Student: A tryptophan sits on one of this target's strands, followed by two acidic residues. The target may be one domain of a KTSC domain-containing protein from unclassified Caudoviricetes, and the binder is a nanobody, with each chain numbered sequentially.

Target: MALPGEMLKVTFPAKIYIASTMYEFSVELDYTFWEDGSYTTFQVRMLVPGWPESVFPLQFKESLLKDQNFKSQMTKHIQKVRHYELNGG

Starting nanobody: EVQLVESGGGLVQPGGSLRLSCAASDYTLSNVRVGWYRQAPGKGREFVAAIRNKDRIHYADSVKGRFTISRDNSKNTVYLQMNSLRAEDTAVYYCAAFEPDGPFEAYWGQGTQVTVSS

Predicted starting complex, target first:
Amino acid sequence: MALPGEMLKVTFPAKIYIASTMYEFSVELDYTFWEDGSYTTFQVRMLVPGWPESVFPLQFKESLLKDQNFKSQMTKHIQKVRHYELNGG
Amino acid sequence: EVQLVESGGGLVQPGGSLRLSCAASDYTLSNVRVGWYRQAPGKGREFVAAIRNKDRIHYADSVKGRFTISRDNSKNTVYLQMNSLRAEDTAVYYCAAFEPDGPFEAYWGQGTQVTVSS
Repeated sequence: MALPGEMLKVTFPAKIYIASTMYEFSVELDYTFWEDGSYTTFQVRMLVPGWPESVFPLQFKESLLKDQNFKSQMTKHIQKVRHYELNGG
Repeated sequence: EVQLVESGGGLVQPGGSLRLSCAASDYTLSNVRVGWYRQAPGKGREFVAAIRNKDRIHYADSVKGRFTISRDNSKNTVYLQMNSLRAEDTAVYYCAAFEPDGPFEAYWGQGTQVTVSS
């Protein structure tokens, strides 16, 4: 069982629309849960095979991290992991 | 520009004490969670302690009873008092601040070295 503040990692496919075209990226997220059920993130990494993250503009990552659809995907996957841990799998 | 700066590290004998400071510039720590993490050579970063306020403090099991995290909002600084230091406490200690309302990544300091050796 992870304690509040302990670093956790999850990787999930995120769906993002650019100019009405859907793209899917693997996202690796370092995060933690707190005692009130909230979470915070340490780092968000976008993983595209053959493309180092440095190829993506910083402004794109900043915009993505503020996007409500992307935030919902992050929250959904983090809460799935928490539900799994609390219920033993 | 947001900066977190750790200080107070050094070389100390087992059983000794050190007090680490995490001071912030261009960012107010009073409304956010602040945590201490440490990284020994060849290992990942390990949770040490975190504070939101006096009623919301967490410690790793390995440091409970020996380390105390505290906050001085007038100095915009978070402290880690480390007592009864052991060789396994040797690491670079980092502070992290967590944005409460955004999906932003944590702000990290550059780290301060703590070495516990006889």

Tutor: That is the target's Trp34, beside loop residues Glu35 and Asp36. All structures and binding effects here are computed, not measured.

Student: The first variant mutates the binder's CDR3 with Pro103Val, Phe104Tyr and Ala106Glu. Pro103 touches the target's Lys71, Phe104 its Thr41 and Lys66, and Ala106 pairs backbones with its Thr41 and Phe42.

Tutor: It comes out behind in the prediction, with no reliable pose. Glutamate may fit poorly against the target's Phe42.

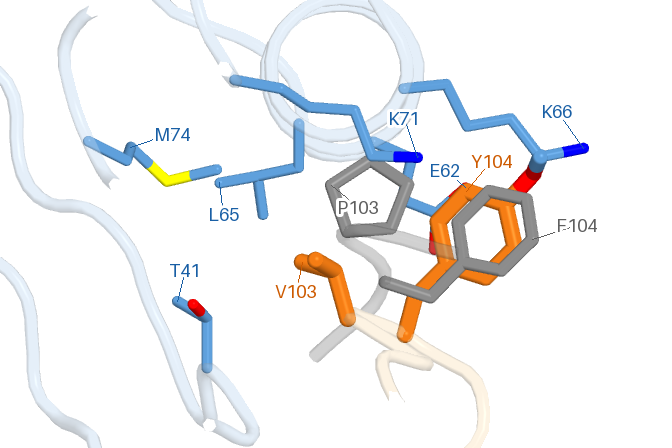
Phe104Tyr and Pro103Val near target Thr41, Lys66 and Lys71, with old side chains gray, new ones orange and target residues blue. These views use one predicted model apiece and draw its polar contacts as dashes; the description keeps to bonds found in a majority of the models.

Student: What about Gly102Pro and Pro103Tyr? Gly102 has no lasting contact, while Pro103 meets the target's helical Lys71.

Tutor: This pair comes out ahead in the prediction and is kept. Pro102 rests on the target's Tyr39 and takes over from binder Phe104 in hydrogen-bonding Thr41 through the backbone. Tyr103 lies against the target's Lys71 and Met74 and hydrogen-bonds Thr75. Proline probably stiffens the loop while tyrosine reaches the helix.

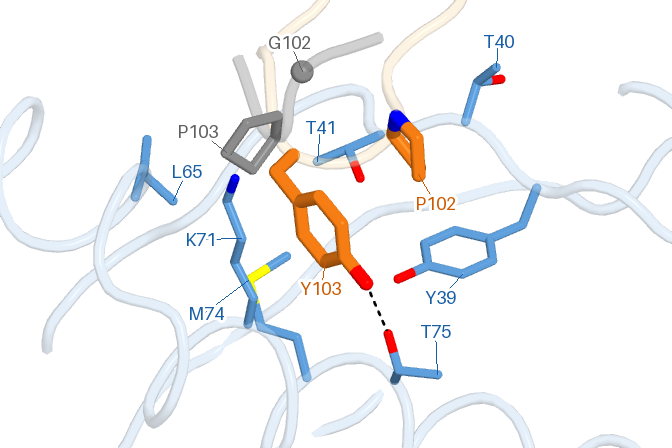
Pro103Tyr and Gly102Pro with target Tyr39, Thr41, Lys71, Met74 and Thr75.

Student: And Ala50Leu and Arg56Lys in CDR2, with Pro102Trp? Their respective target partners are Trp34, Glu35 through a salt bridge, and Tyr39 with Thr41.

Tutor: The prediction puts that far behind the best design so far, and the pose moves. Leu50 adds the target's Pro4, but Lys56 lets go of Glu35 and Trp102 only grazes Ser38. The added bulk may displace the binder.

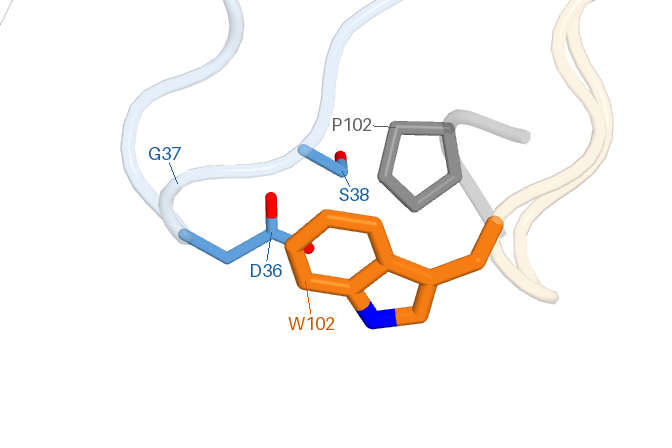
Pro102Trp near target Asp36 and Ser38, with the old binder overlaid on the new pose.

Student: Take Pro102Leu with Glu105Tyr. Pro102 holds the target's Tyr39 and Thr41. Glu105 touches its Phe42 and Gln43, hydrogen-bonds Val44's backbone and forms a salt bridge with Lys61.

Tutor: It comes out far behind in the prediction, without a dependable pose. Losing both proline's rigidity and glutamate's charge could explain that.

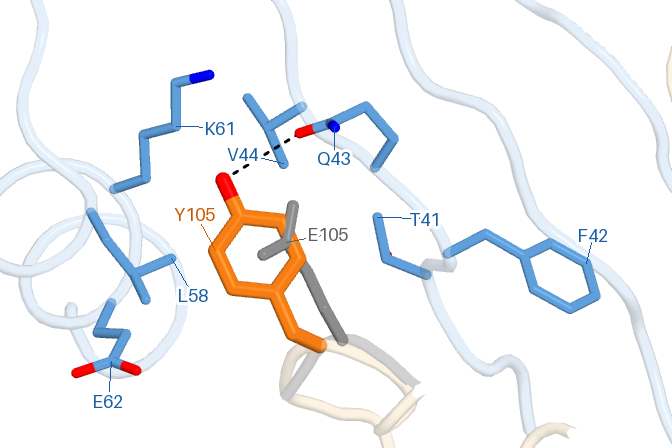
Glu105Tyr near target Gln43, Val44 and Lys61.

Student: Pro102Tyr with Glu105Asp changes the same contacts but keeps the charge.

Tutor: Again, far behind in the prediction. Tyr102 finds no stable partner, Asp105 loses the target's Val44 and Lys61, and binder Tyr103 and Ala106 lose hydrogen bonds. Aspartate is probably too short.

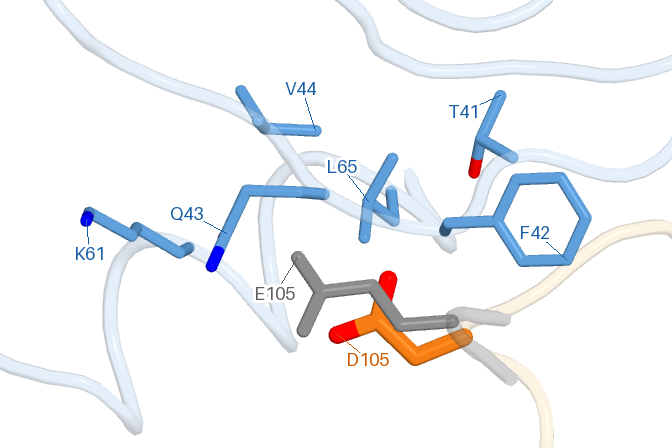
Glu105Asp with target Gln43, Val44 and Lys61.

Student: Suppose Glu105Asp joins Pro102Gly and Tyr103Gly, replacing the rings against the target's Tyr39, Lys71 and Met74?

Tutor: That comes out behind in the prediction. All three new residues merely brush the target, and binder Arg33 loses its bridge to Glu35. Glycines offer little surface and likely loosen the loop.

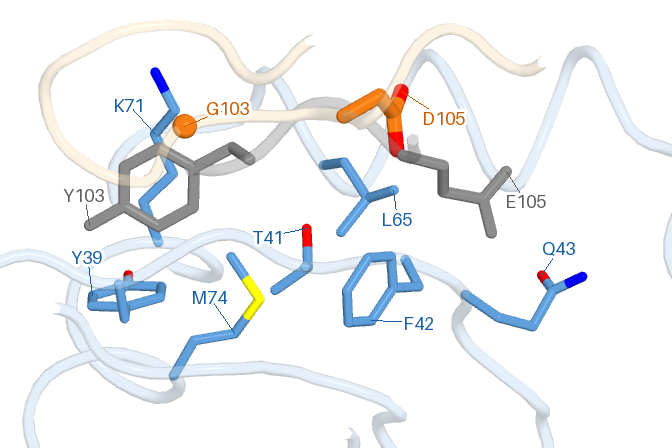
Glu105Asp and Tyr103Gly near target Tyr39, Gln43, Lys71 and Met74.

Student: Now Arg33Asn in CDR1, plus Tyr103Pro. Arg33 lies on the target's Trp34 and bridges Glu35 and Asp36; Tyr103 contacts its helix.

Tutor: In the prediction it falls far behind, with no trustworthy placement. Asparagine lacks the charge and proline the reach, so both grips plausibly weaken.

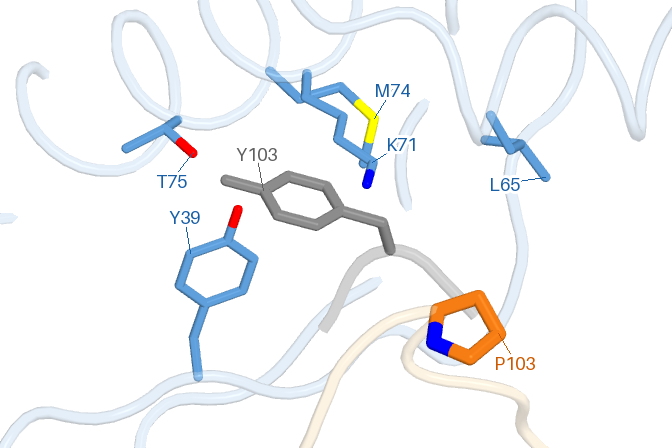
Tyr103Pro near target Lys71, Met74 and Thr75, overlaid on the earlier pose.

Student: How about Phe98Pro and Pro102Ser? Phe98, in CDR3, covers the target's Trp34, Thr40 and Phe42, and Pro102 its Tyr39.

Tutor: No clear pose emerges, and they come out far behind in the prediction. Removing a ring from that aromatic patch may be costly, though serine could contribute.

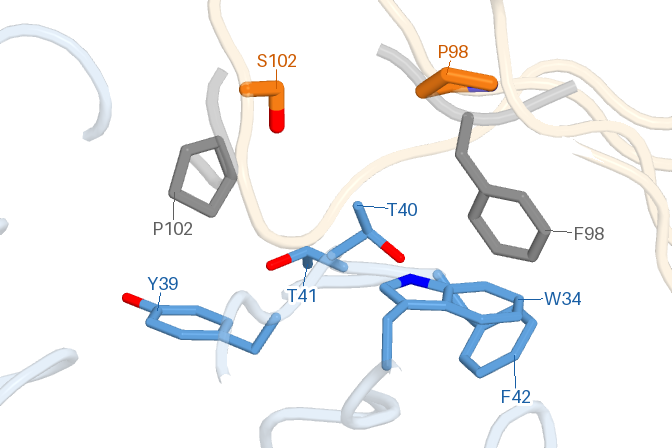
Phe98Pro and Pro102Ser near target Trp34, Tyr39 and Phe42, overlaid on the earlier pose.

Student: Consider Arg33Pro, Arg56Tyr, Pro102Asp and Ala106Gly. The arginines bridge the target's acidic loop; the other two hydrogen-bond its Thr41.

Tutor: This variant lands far behind in the prediction, lacking a credible pose. Losing positive charge opposite the acids is one likely cause.

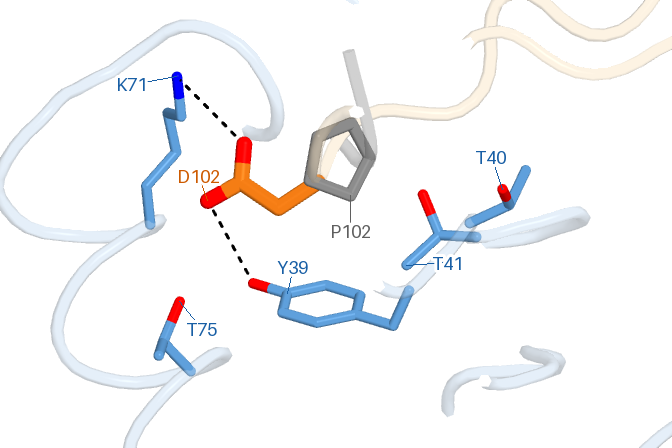
Pro102Asp near target Tyr39, Thr40 and Thr41.

Student: What of Arg33Tyr, Phe98Val, Glu99Val and Glu105Lys? Arg33 and Phe98 share the target's Trp34, Glu99 skims its Thr40, and Glu105 bridges its Lys61.

Tutor: They come out far behind in the prediction, with the pose unresolved. Among other problems, Lys105 could repel the target's Lys61.

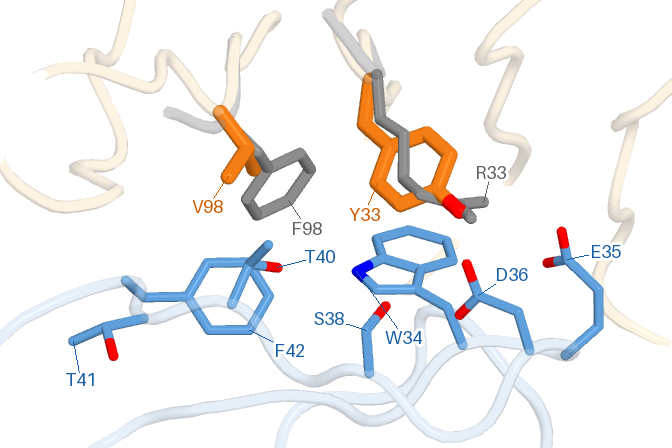
Arg33Tyr and Phe98Val near target Trp34, Asp36 and Phe42, overlaid on the earlier pose.

Student: Arg33Met, Tyr103Ile and Glu105Leu put hydrophobic residues where polar groups meet the target's Glu35, Asp36, Thr75 and Lys61.

Tutor: The prediction leaves them far behind, with no firm pose. These side chains cannot supply the former salt bridges or hydrogen bonds, which probably matters.

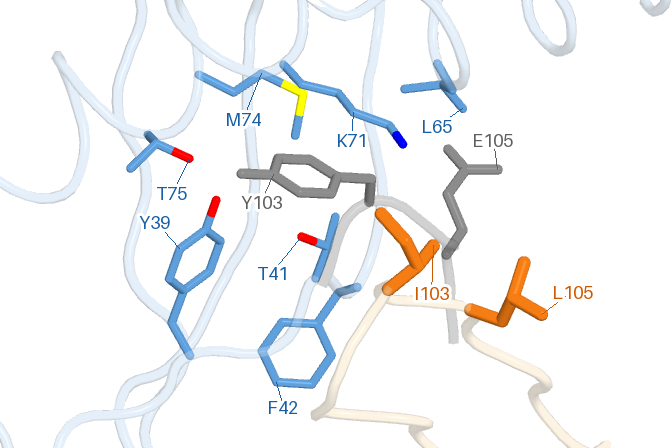
Tyr103Ile and Glu105Leu near target Phe42, Met74 and Thr75, overlaid on the earlier pose.

Student: And Arg33Val, Ala50Met and Phe98Tyr? All three existing residues touch the target's Trp34.

Tutor: Far behind in the prediction, and the binder cannot be placed reliably. Lost charge or crowding around the tryptophan could be responsible.

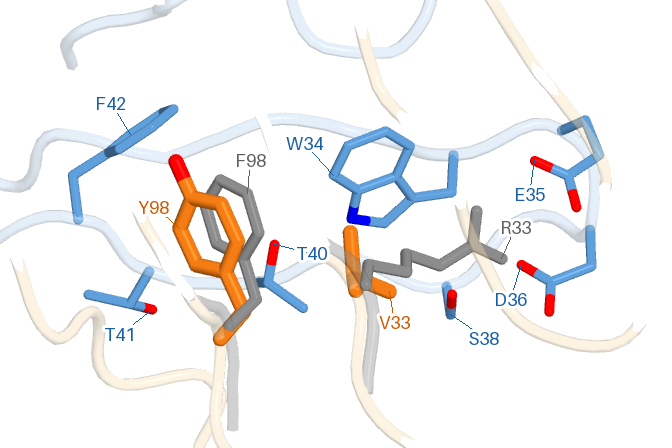
Phe98Tyr and Arg33Val near target Trp34, Asp36 and Phe42, overlaid on the earlier pose.

Student: Next are His58Tyr, Pro100Leu and Phe104Lys. His58, in CDR2, touches the target's Pro4 and Trp34 and hydrogen-bonds Glu35. Pro100 has no regular partner, and Phe104 now just grazes the target's Thr41.

Tutor: This comes out ahead in the prediction and becomes the best design so far. Tyr58 keeps histidine's contacts, Leu100 and Lys104 contribute little directly, and binder Arg33 loses its bridge to Glu35. The contacts don't explain the gain.

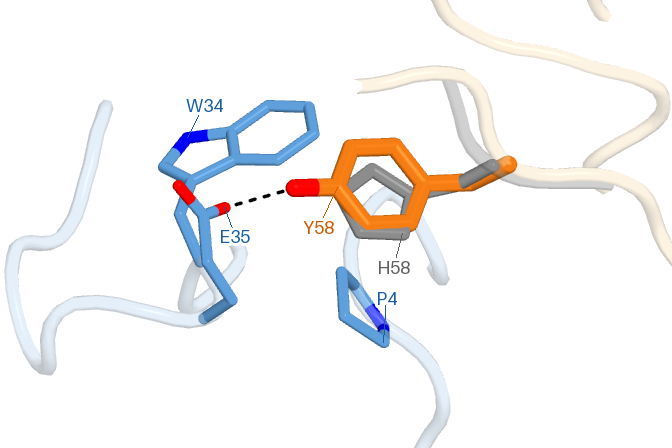
His58Tyr with target Pro4, Trp34 and Glu35.

Student: What happens with Pro102Leu, Glu105His and Ala106His? These positions hold the target's strand from Tyr39 to Val44, plus Lys61.

Tutor: They come out far behind in the prediction. Leu102 disengages, His105 touches the target's Glu62 instead, and His106 meets Thr40 and Phe42 without backbone pairing. CDR3 seems to lose its alignment with the strand.

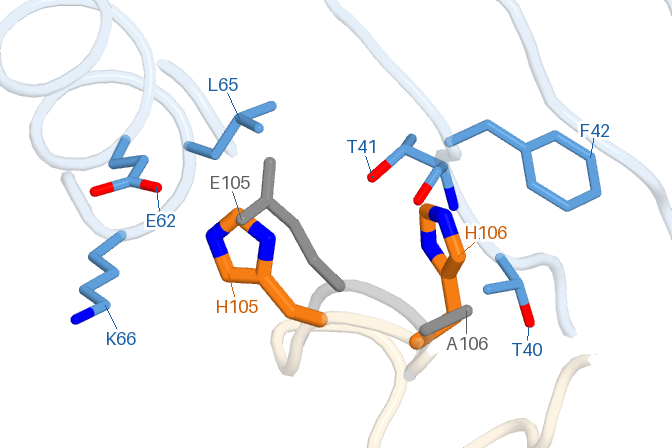
Glu105His and Ala106His near target Thr41, Phe42 and Glu62, with the old binder overlaid on the new pose.

Student: In CDR2, take Ala50Leu, Arg56Asn and Tyr58Val, where the current residues surround the target's Pro4, Trp34 and Glu35.

Tutor: The prediction places this far behind. Leu50 stays on the target's Trp34, Asn56 only hydrogen-bonds Glu35, and Val58 moves to Leu3. Binder Arg33 and Arg52 both lose Asp36, so weaker charge pairing is a likely reason.

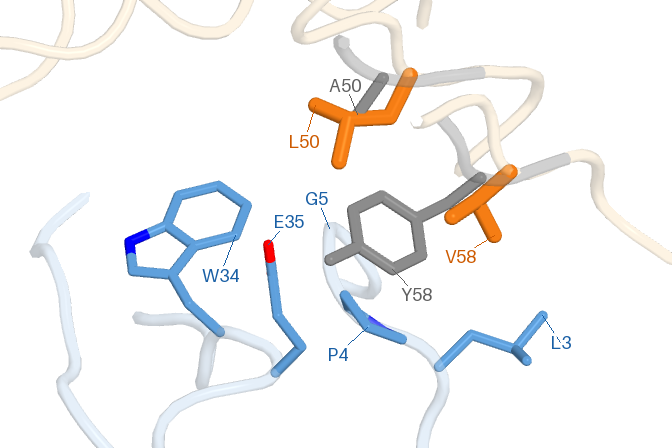
Tyr58Val and Ala50Leu with target Leu3, Pro4, Trp34 and Glu35.

Student: What about Val32Leu, Arg52Lys, Tyr59Phe and Asp101Thr? Arg52, in CDR2, bridges the target's Glu35 and Asp36, Tyr59 brushes its Leu3, and the others have no persistent contact.

Tutor: That set comes out ahead in the prediction and is carried forward. Lys52 keeps both bridges and also lies against the target's Trp34, while the other three still contribute little contact. Binder Phe98 gains Thr41, and Glu105 loses Phe42. Lysine's flexible chain may fit better, but no variant isolates it.

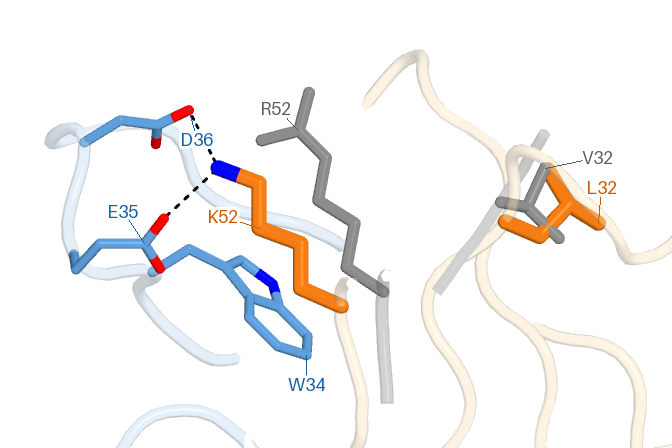
Arg52Lys and Val32Leu with target Trp34, Glu35 and Asp36.

Student: And Arg33Met, Arg56Ser, Phe98Tyr and Glu99Ile? The arginines bridge the target's Asp36 and Glu35, Phe98 spans its strands around Trp34 and Phe42, and Glu99 skims its Thr40.

Tutor: It comes out far behind in the prediction, with no convincing pose. Stripping positive charge from opposite the acidic loop is again a plausible cause.

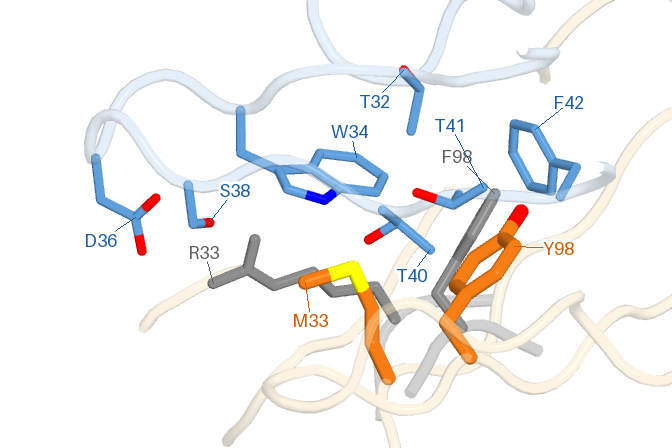
Phe98Tyr and Arg33Met near target Trp34, Asp36 and Phe42.

Student: Which design is best overall?

Tutor: The one combining Val32Leu, Arg52Lys, His58Tyr, Tyr59Phe, Pro100Leu, Asp101Thr, Gly102Pro, Pro103Tyr and Phe104Lys. It comes out far ahead of the start in the prediction, though its modelled interface is only moderately certain.

Final nanobody: EVQLVESGGGLVQPGGSLRLSCAASDYTLSNLRVGWYRQAPGKGREFVAAIKNKDRIYFADSVKGRFTISRDNSKNTVYLQMNSLRAEDTAVYYCAAFELTPYKEAYWGQGTQVTVSS

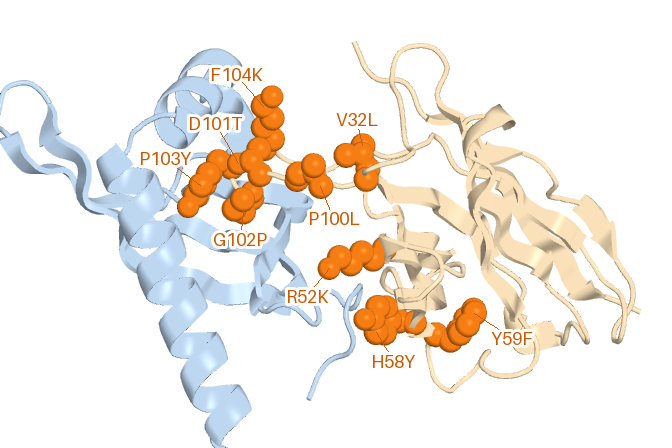
The final complex, with the target pale blue, the binder pale orange and side chains that differ from the start as orange spheres.

Student: So what does this target want from a binder?

Tutor: Facing the target's Glu35 and Asp36, the predictions favor positive side chains at binder positions 33, 52 and 56, and a hydrogen-bonding ring at 58. Against its Trp34 and Phe42 they favor phenylalanine at 98, with small Ala50 beside the tryptophan. Framework Tyr37, Phe47 and Trp108 cover the target's N-terminal loop and Phe42, though these are never varied.

In CDR3 they favor Pro102 on the target's Tyr39, Tyr103 reaching its helix, full-length Glu105 for its Val44 and Lys61, and Ala106 pairing with its strand. They disfavor neutralizing the positive cluster, adding bulk at 50, 102 or 106, and replacing Phe98 or Glu105. Every variant combines mutations, so each single-position preference remains an inference.